# Editing a minibinder against an Mce protein

Our target is an Mce protein from Mycobacteriaceae.

Target sequence: MIVALLAVIGVEGWFVYQRHVVDTAAAEALDAAKEFTVTLANVDPERIDQTFTDVLDGSTGTFHDLYSQSSEQLREALIANEAAAHGTVIDAAVKSASKDRVEVMLFVDQSVRNNKLPQVQLDRSRIVLTMEKVDGRWLASDVEHP

Starting binder sequence: MKERKEFIKEELKELREEIKKEKKRQGDKEKEKLKAILDLIESLLEFVDSSDDDDDKIDALSFIFKMFLRILYKSIINN

The two are predicted to dock like this:
């Protein structure tokens, strides 16, 4: 009787702990995903080099490798055209979560501006960002359309 | 289940057609810039066509290029 009760308490405690680990991971990854998305969606012609460095530092896996290989021509074109964009996360939700991998759905508004006056042209998109915990940091490893 | 490769190609083709239509409305200077963007889109479509259908790398690459190509395009037409 007593041994069975202690086993139930132990099993229940283990489930509560696992739930807490995943909930914490989801909250941390959600914040990291928002920060990464703002970095990706904000383009300042005077800071494009730093933006590209920040995107690479906040990413891993497939996204990091492809971004680093393919972004050079885009970076140069953005600089040459003095392209600028302002992006904000309208809403975000955790789609799925585990202790070290979280999928986040984000709704992003992005507007383009130029050298003269802000001429806002609102563009809204939905993405699913995969966040993976690597060495204590949440990094973006993949992006897709829902 | 729809293949992600075909979805991405459709999105890129839609952007290409939008840019082609807007290019007709633009002056010679903007036409040259928009042609360069169209060339980049064609290169990306060829890359997507040459890749395996189940390659998740295509999704991430196409999103990155489409996002920046849209920023470039909008910057040119709103200047």
């Amino acid at each position: 009787m007593i041994v069975a009760l202690l086993a139930v308490i132990g099993v229940e405690g283990w489930f509560v702990y696992q739930r807490h680990v995943v909930d914490t991971a989801a909250a941390e990854a959600l914040d990291a995903a928002k920060e990464f998305t703002v970095t990706l969606a904000n383009v300042d012609p005077e800071r494009i080099d730093q933006t590209f460095t920040d995107v690479l530092d906040g990413s891993t896996g497939t996204f990091h490798d492809l971004y680093s290989q393919s972004s050079e021509q885009l970076r140069e074109a953005l600089i040459a055209n003095e392209a600028a964009a302002h992006g904000t996360v309208i809403d975000a939700a955790v789609k799925s979560a585990s202790k070290d991998r979280v999928e986040v759905m984000l709704f992003v508004d992005q507007s383009v501006r130029n050298n003269k006056l802000p001429q806002v042209q609102l563009d809204r998109s939905r993405i699913v960002l995969t966040m993976e915990k690597v060495d204590g940091r949440w990094l973006a490893s993949d992006v897709e359309h829902p | 289940m729809k293949e992600r490769k075909e979805f991405i190609k459709e999105e890129l083709k839609e952007l290409r057609e939008e840019i082609k239509k807007e290019k007709k409305r633009q002056g010679d200077k903007e036409k040259e810039k928009l042609k360069a963007i169209l060339d980049l889109i064609e290169s990306l479509l060829e890359f997507v066509d040459s890749s395996d259908d189940d390659d998740d790398k295509i999704d991430a690459l196409s999103f990155i290029f489409k996002m920046f190509l849209r920023i470039l395009y909008k910057s040119i037409i709103n200047n």

Everything we say here about structures and binding comes from computational prediction, and none of it from measurement.

## M67I and L72W

We begin on binder helix 3 with M67I and L72W. M67 rests against target L40, and L72 against target A77 and L78. The pair is predicted to be deleterious, so the starting sequence remains our working design. The mutant cannot be placed reliably on the target. Tryptophan may be too bulky here, though either edit could be responsible.

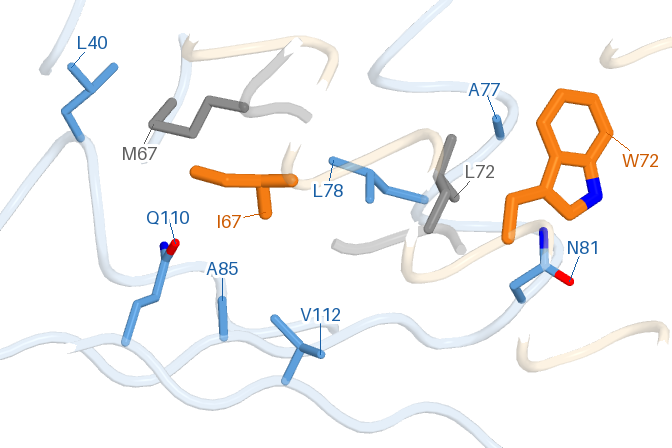
L72W and M67I near target L40, A77 and L78, with old side chains gray, new ones orange and target residues blue. Here and below, any dashes link polar atoms that lie close in one sampled model; a bond that most other predictions lack is treated as absent in the text.

## F63Y and F68V

On the same helix, we try F63Y and F68V. Binder F63 touches target I127, V143 and H145, while F68 meets target V43, Y67, L74 and L78. Predicted binding is weaker, and we keep neither edit. No dependable complex emerges, so contacts cannot tell us why.

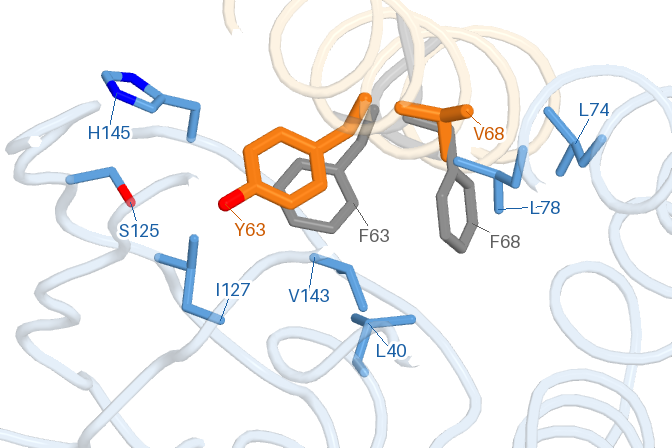
F63Y and F68V, with target L74, L78, I127, V143 and H145.

## F63M

Now F63M alone replaces the ring beside target I127, V143 and H145 with a flexible chain. This is predicted to be neutral, and the working design stays. Methionine lies against target E144 and H145, which suggests that the site can do without an aromatic ring.

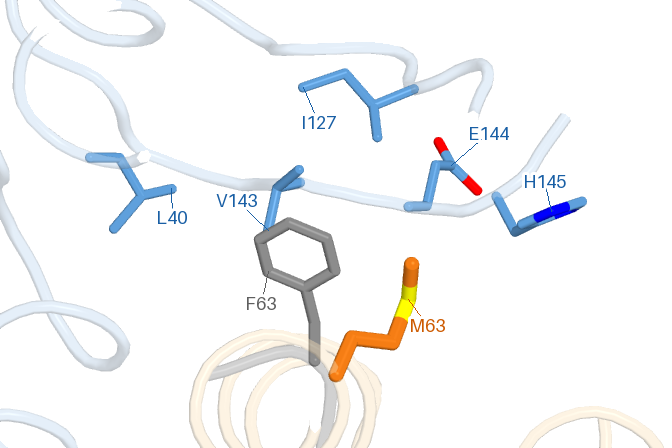
F63M beside target I127, V143, E144 and H145.

## F65H

F65H changes a helix 3 residue that leans on S70 and L74 in a target helix. Predicted binding is improved, and this mutant becomes the working design. Histidine stays against target S70 and hydrogen bonds to both S70 and Q73. A polar ring probably suits these neighbors because it offers bonds that phenylalanine cannot.

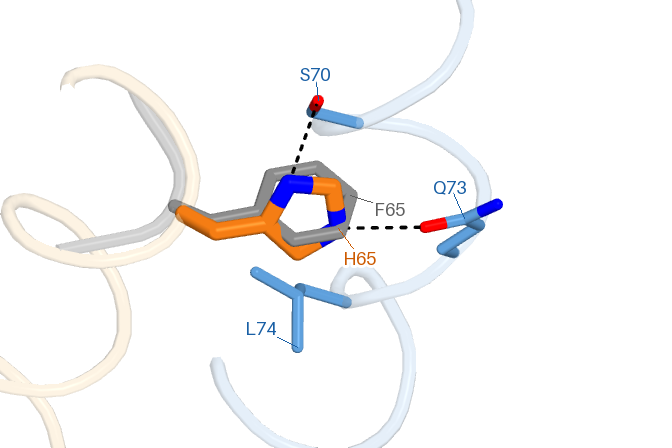
F65H with target S70, Q73 and L74.

## K66E

Next door, K66E reverses the charge of a lysine that only grazes target H145. Predicted binding is much weaker, so lysine stays. The mutant has no trustworthy placement. One possibility is that glutamate is repelled by the target's nearby acidic residues, D142 and E144.

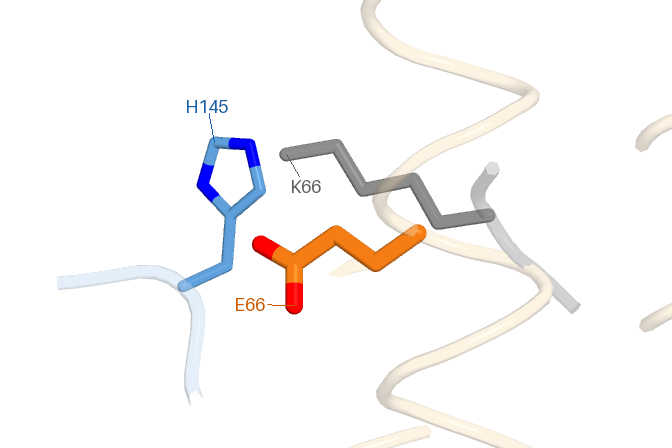
K66E next to target H145.

## K33L, F63W and L72M

Here we combine K33L, F63W and L72M. K33, on helix 2, hydrogen bonds to target N81. Binder F63 contacts target L40, I127, V143 and H145, and L72 contacts target A77, L78 and N81. The mutant is far inferior by the score, and we drop it. Its position on the target is uncertain. Crowding by tryptophan or the missing lysine bond could contribute, but we cannot separate the edits.

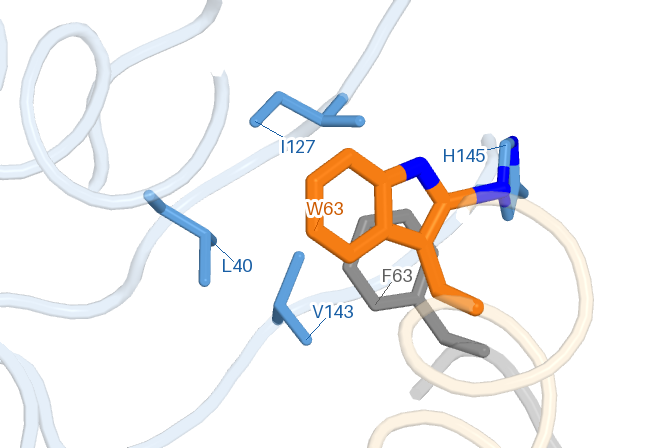
F63W among target L40, I127, V143 and H145.

## F63L and I71V

F63L and I71V both shrink hydrophobic side chains. Binder F63 sits among target L40, I127, V143 and H145, and I71 touches target loop residues A83 and A85. Together they are predicted to be beneficial, and we carry both forward.

L63 now meets target V143, E144 and H145, and V71 adds target V43 to the alanines. Binder D59 also gains hydrogen bonds to target H145. Smaller side chains may let the helix settle better, though the credit belongs to the pair.

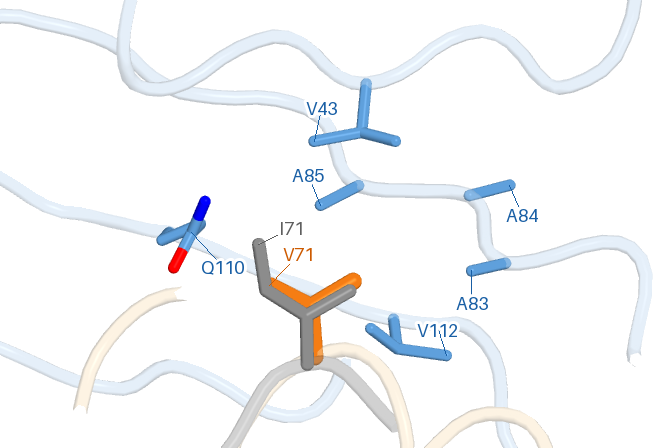
I71V with target V43, A83 and A85.

## L40E and N78R

L40E and N78R each introduce a charge. Binder L40, on helix 2, brushes target Q73 and L74, while N78, at the end of helix 3, touches target N114. Predicted binding is sharply reduced, and we discard both edits. With no reliable complex, we can only guess that glutamate disturbs hydrophobic packing or that arginine fits the target loop poorly.

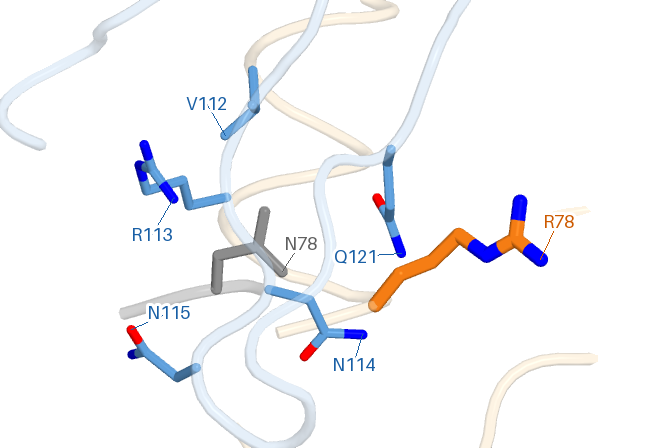
N78R laid onto the earlier design's pose, near target R113, N114 and Q121.

## L72I and N78A

Now take L72I and N78A. L72 lies against target A77, L78 and N81, and N78 against target N114. Predicted binding is stronger, so both edits join the working design.

I72 touches target L74, A77 and L78, alanine still reaches target N114, and binder N79 gains a hydrogen bond to the backbone of target N81. Isoleucine's branching may suit this hydrophobic patch, but neither edit is tested alone.

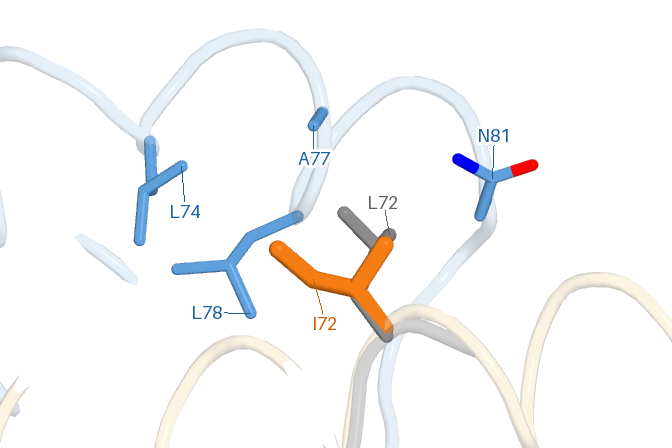
L72I against target L74, A77, L78 and N81.

## E30D

E30D shortens an acidic side chain on helix 2 that has no lasting contact with the target. The edit is predicted to be strongly deleterious, and we keep glutamate. Aspartate makes no lasting contact either. Elsewhere some packing shifts, and hydrogen bonds disappear from binder K33 to target N81 and from binder D59 to the target H145 side chain. The effect may be indirect, since local contacts do not explain it.

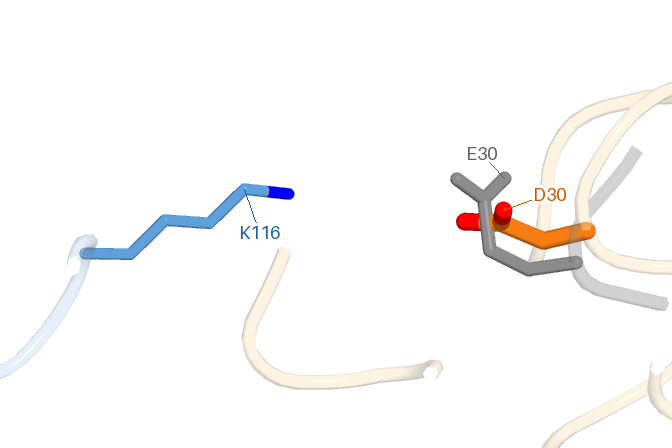
E30D, shown with target K116.

## L61V, I64V and F68E

Back on helix 3, we make L61V, I64V and F68E. L61 touches target L66, and I64 touches target F63, L66, Y67 and V143. F68 spreads across target F52, Y67, S70, S71, L74 and L78. This mutant is superior by the score and becomes our working design.

E68 stays against target F52 and L74 and hydrogen bonds to target Y67. V61 meets target F63, L66 and Y67, and V64 meets target L40, F63, Y67 and V143. On helix 1, binder R4 gains a salt bridge to target D142 and a bond to the backbone of V143. Putting a charge among hydrophobic residues is usually costly. The tyrosine bond may offset that cost while the valines let the helix seat closely, but we cannot assign individual credit.

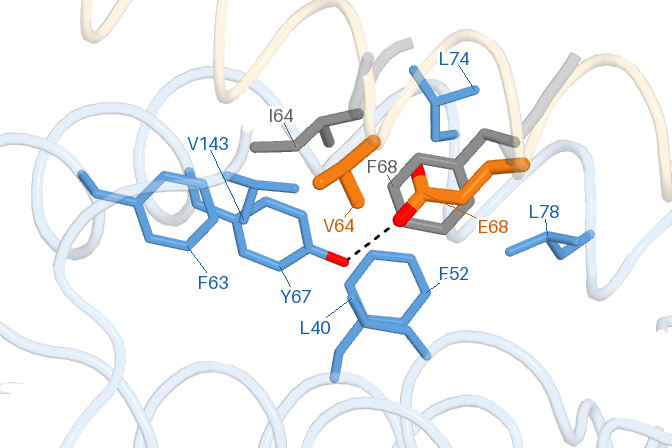
F68E and I64V among target F52, F63, Y67, L74 and V143.

## K57P

K57P replaces a lysine early in helix 3 that touches target T62 and F63 and forms a salt bridge with target D142. Predicted binding is unchanged, and lysine stays. Proline retains only the contact with target T62, so the bridge seems dispensable. Proline is also often tolerated in a helix's first turn.

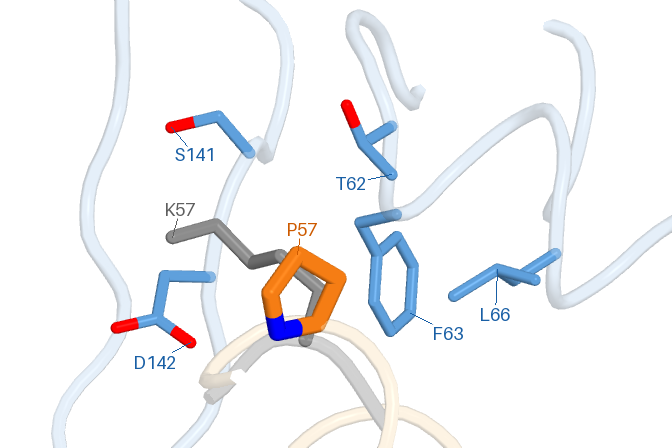
K57P near target T62, F63 and D142.

## Q26H and S43K

Q26H changes a binder loop residue that skims target K116, and S43K changes a helix 2 residue with no persistent target contact. The pair is predicted to be neutral and is not kept. H26 has no stable partner on the target, while K43 hydrogen bonds to target Q73. Competition from water may make that bond worth little.

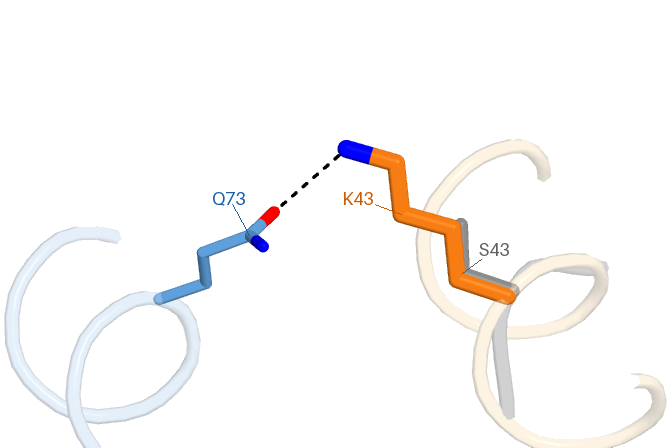
S43K beside target Q73.

## M67R and S75T

Consider M67R and S75T, on helix 3. M67 by now has no consistent target contact, while S75 touches target A83 and hydrogen bonds to the backbone of A84. Predicted binding is greatly reduced, and we leave both behind.

R67 reaches target Q110, and T75 still touches target A83 but lacks the backbone bond. Binder R4 loses its bridge to target D142, and L63 loses target V143 and E144. These losses plausibly matter, though either edit could cause them.

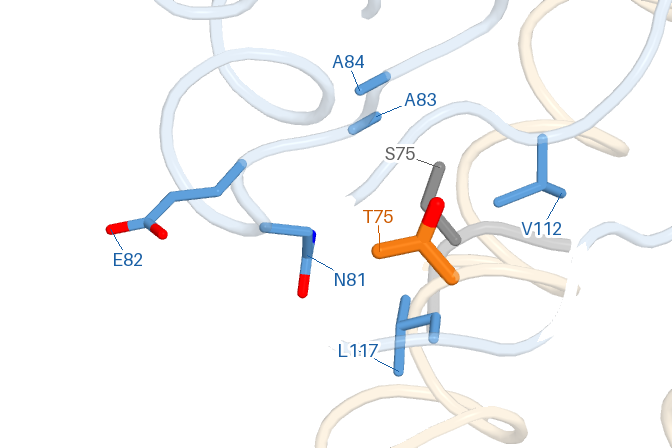
S75T with target N81, A83 and A84.

## S43K and K57P

We now pair S43K with K57P. S43 has no regular target partner, and K57 contacts target T62, F63 and D142. The mutant is about level by the score, so the working design stands. K43 bonds to target Q73 and P57 touches only target T62, as before, suggesting that neither change matters much.

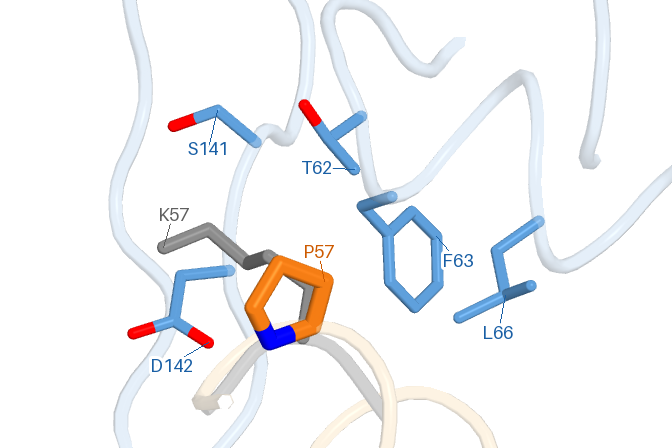
K57P with target T62, F63, L66 and D142.

## V71Y and I76L

V71Y and I76L lie toward the end of helix 3, where V71 nestles against target V43 and A85 and I76 touches target N81. Predicted binding is far weaker, and neither edit is kept. No convincing bound arrangement appears. Tyrosine may overfill a space that accepts valine or isoleucine, although I76L could contribute.

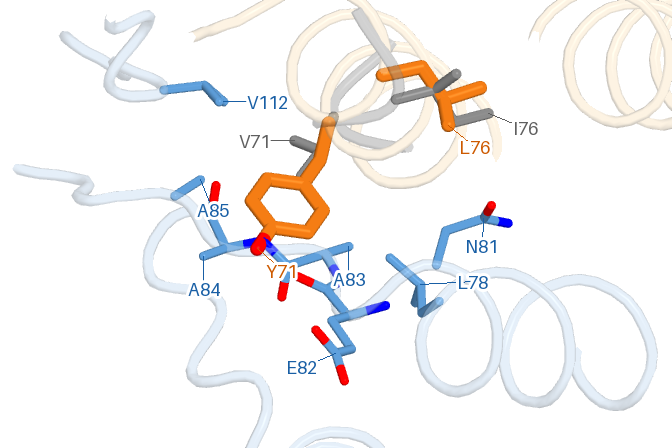
V71Y and I76L laid onto the earlier design's pose, near target N81, A83 and A85.

## K33R, S43K and M67R

This mutant carries K33R, S43K and M67R. K33 makes only glancing contact with target N81, and neither S43 nor M67 steadily engages the target. The combination is predicted to be neutral, and we do not adopt it.

R33 hydrogen bonds to target N81, K43 to target Q73, and R67 to target S125 while touching Q110. Binder R70 loses its packing against target D123. Since M67R is tolerated here, S75T becomes the likelier cause of the earlier drop, though the accompanying edits differ.

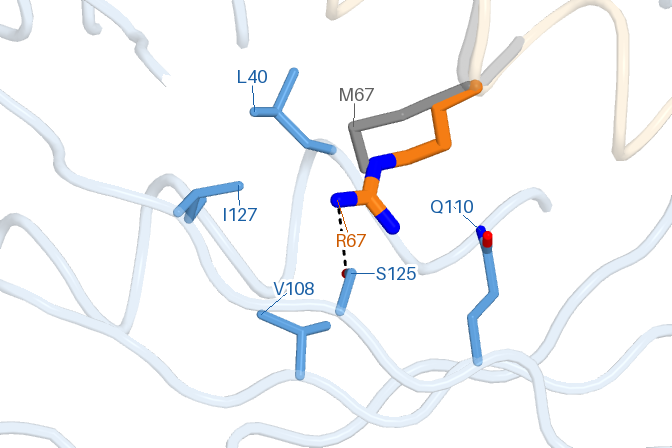
M67R near target Q110 and S125.

## The final design

Our best design carries L61V, F63L, I64V, F65H, F68E, I71V, L72I and N78A. Its predicted binding is far stronger than at the start, and its interface is modelled with confidence.

Final binder sequence: MKERKEFIKEELKELREEIKKEKKRQGDKEKEKLKAILDLIESLLEFVDSSDDDDDKIDAVSLVHKMELRVIYKSIIAN

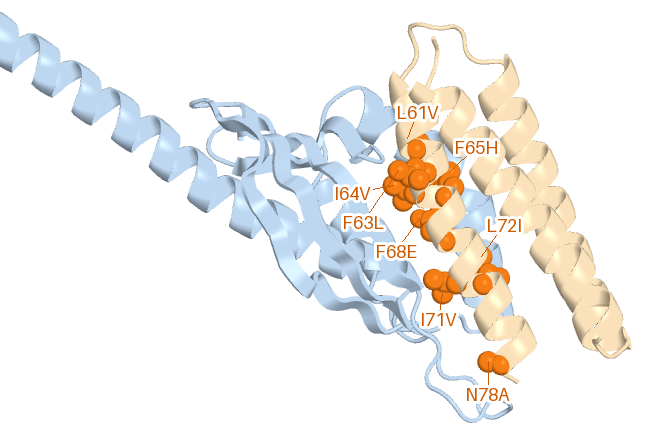
The whole final complex, with the target pale blue, the binder pale orange and side chains that differ from the start as orange spheres.

So what does this target want? The predictions favor an interface carried by binder helix 3, with modestly sized aliphatic side chains. V61 and V64 face target F63 and Y67, L63 faces target V143, V71 faces target V43 and A85, and I72 faces target A77 and L78.

They also favor polar groups with specific partners: H65 with target S70, E68 with target Y67, and S75 with the backbone of target A84. Binder R4 meets the target's acidic D142 and E144, and R70 meets target D123, while alanine suffices at binder position 78. Of the retained edits, only F65H is supported on its own.

The predictions disfavor K66E and even the mild-looking E30D. With less certainty, because these edits come in combinations, they argue against tyrosine or tryptophan at binder position 63, large aromatics at 71 and 72, threonine at 75, and L40E together with N78R. Extra hydrogen bonds from helix 2 bring no predicted gain.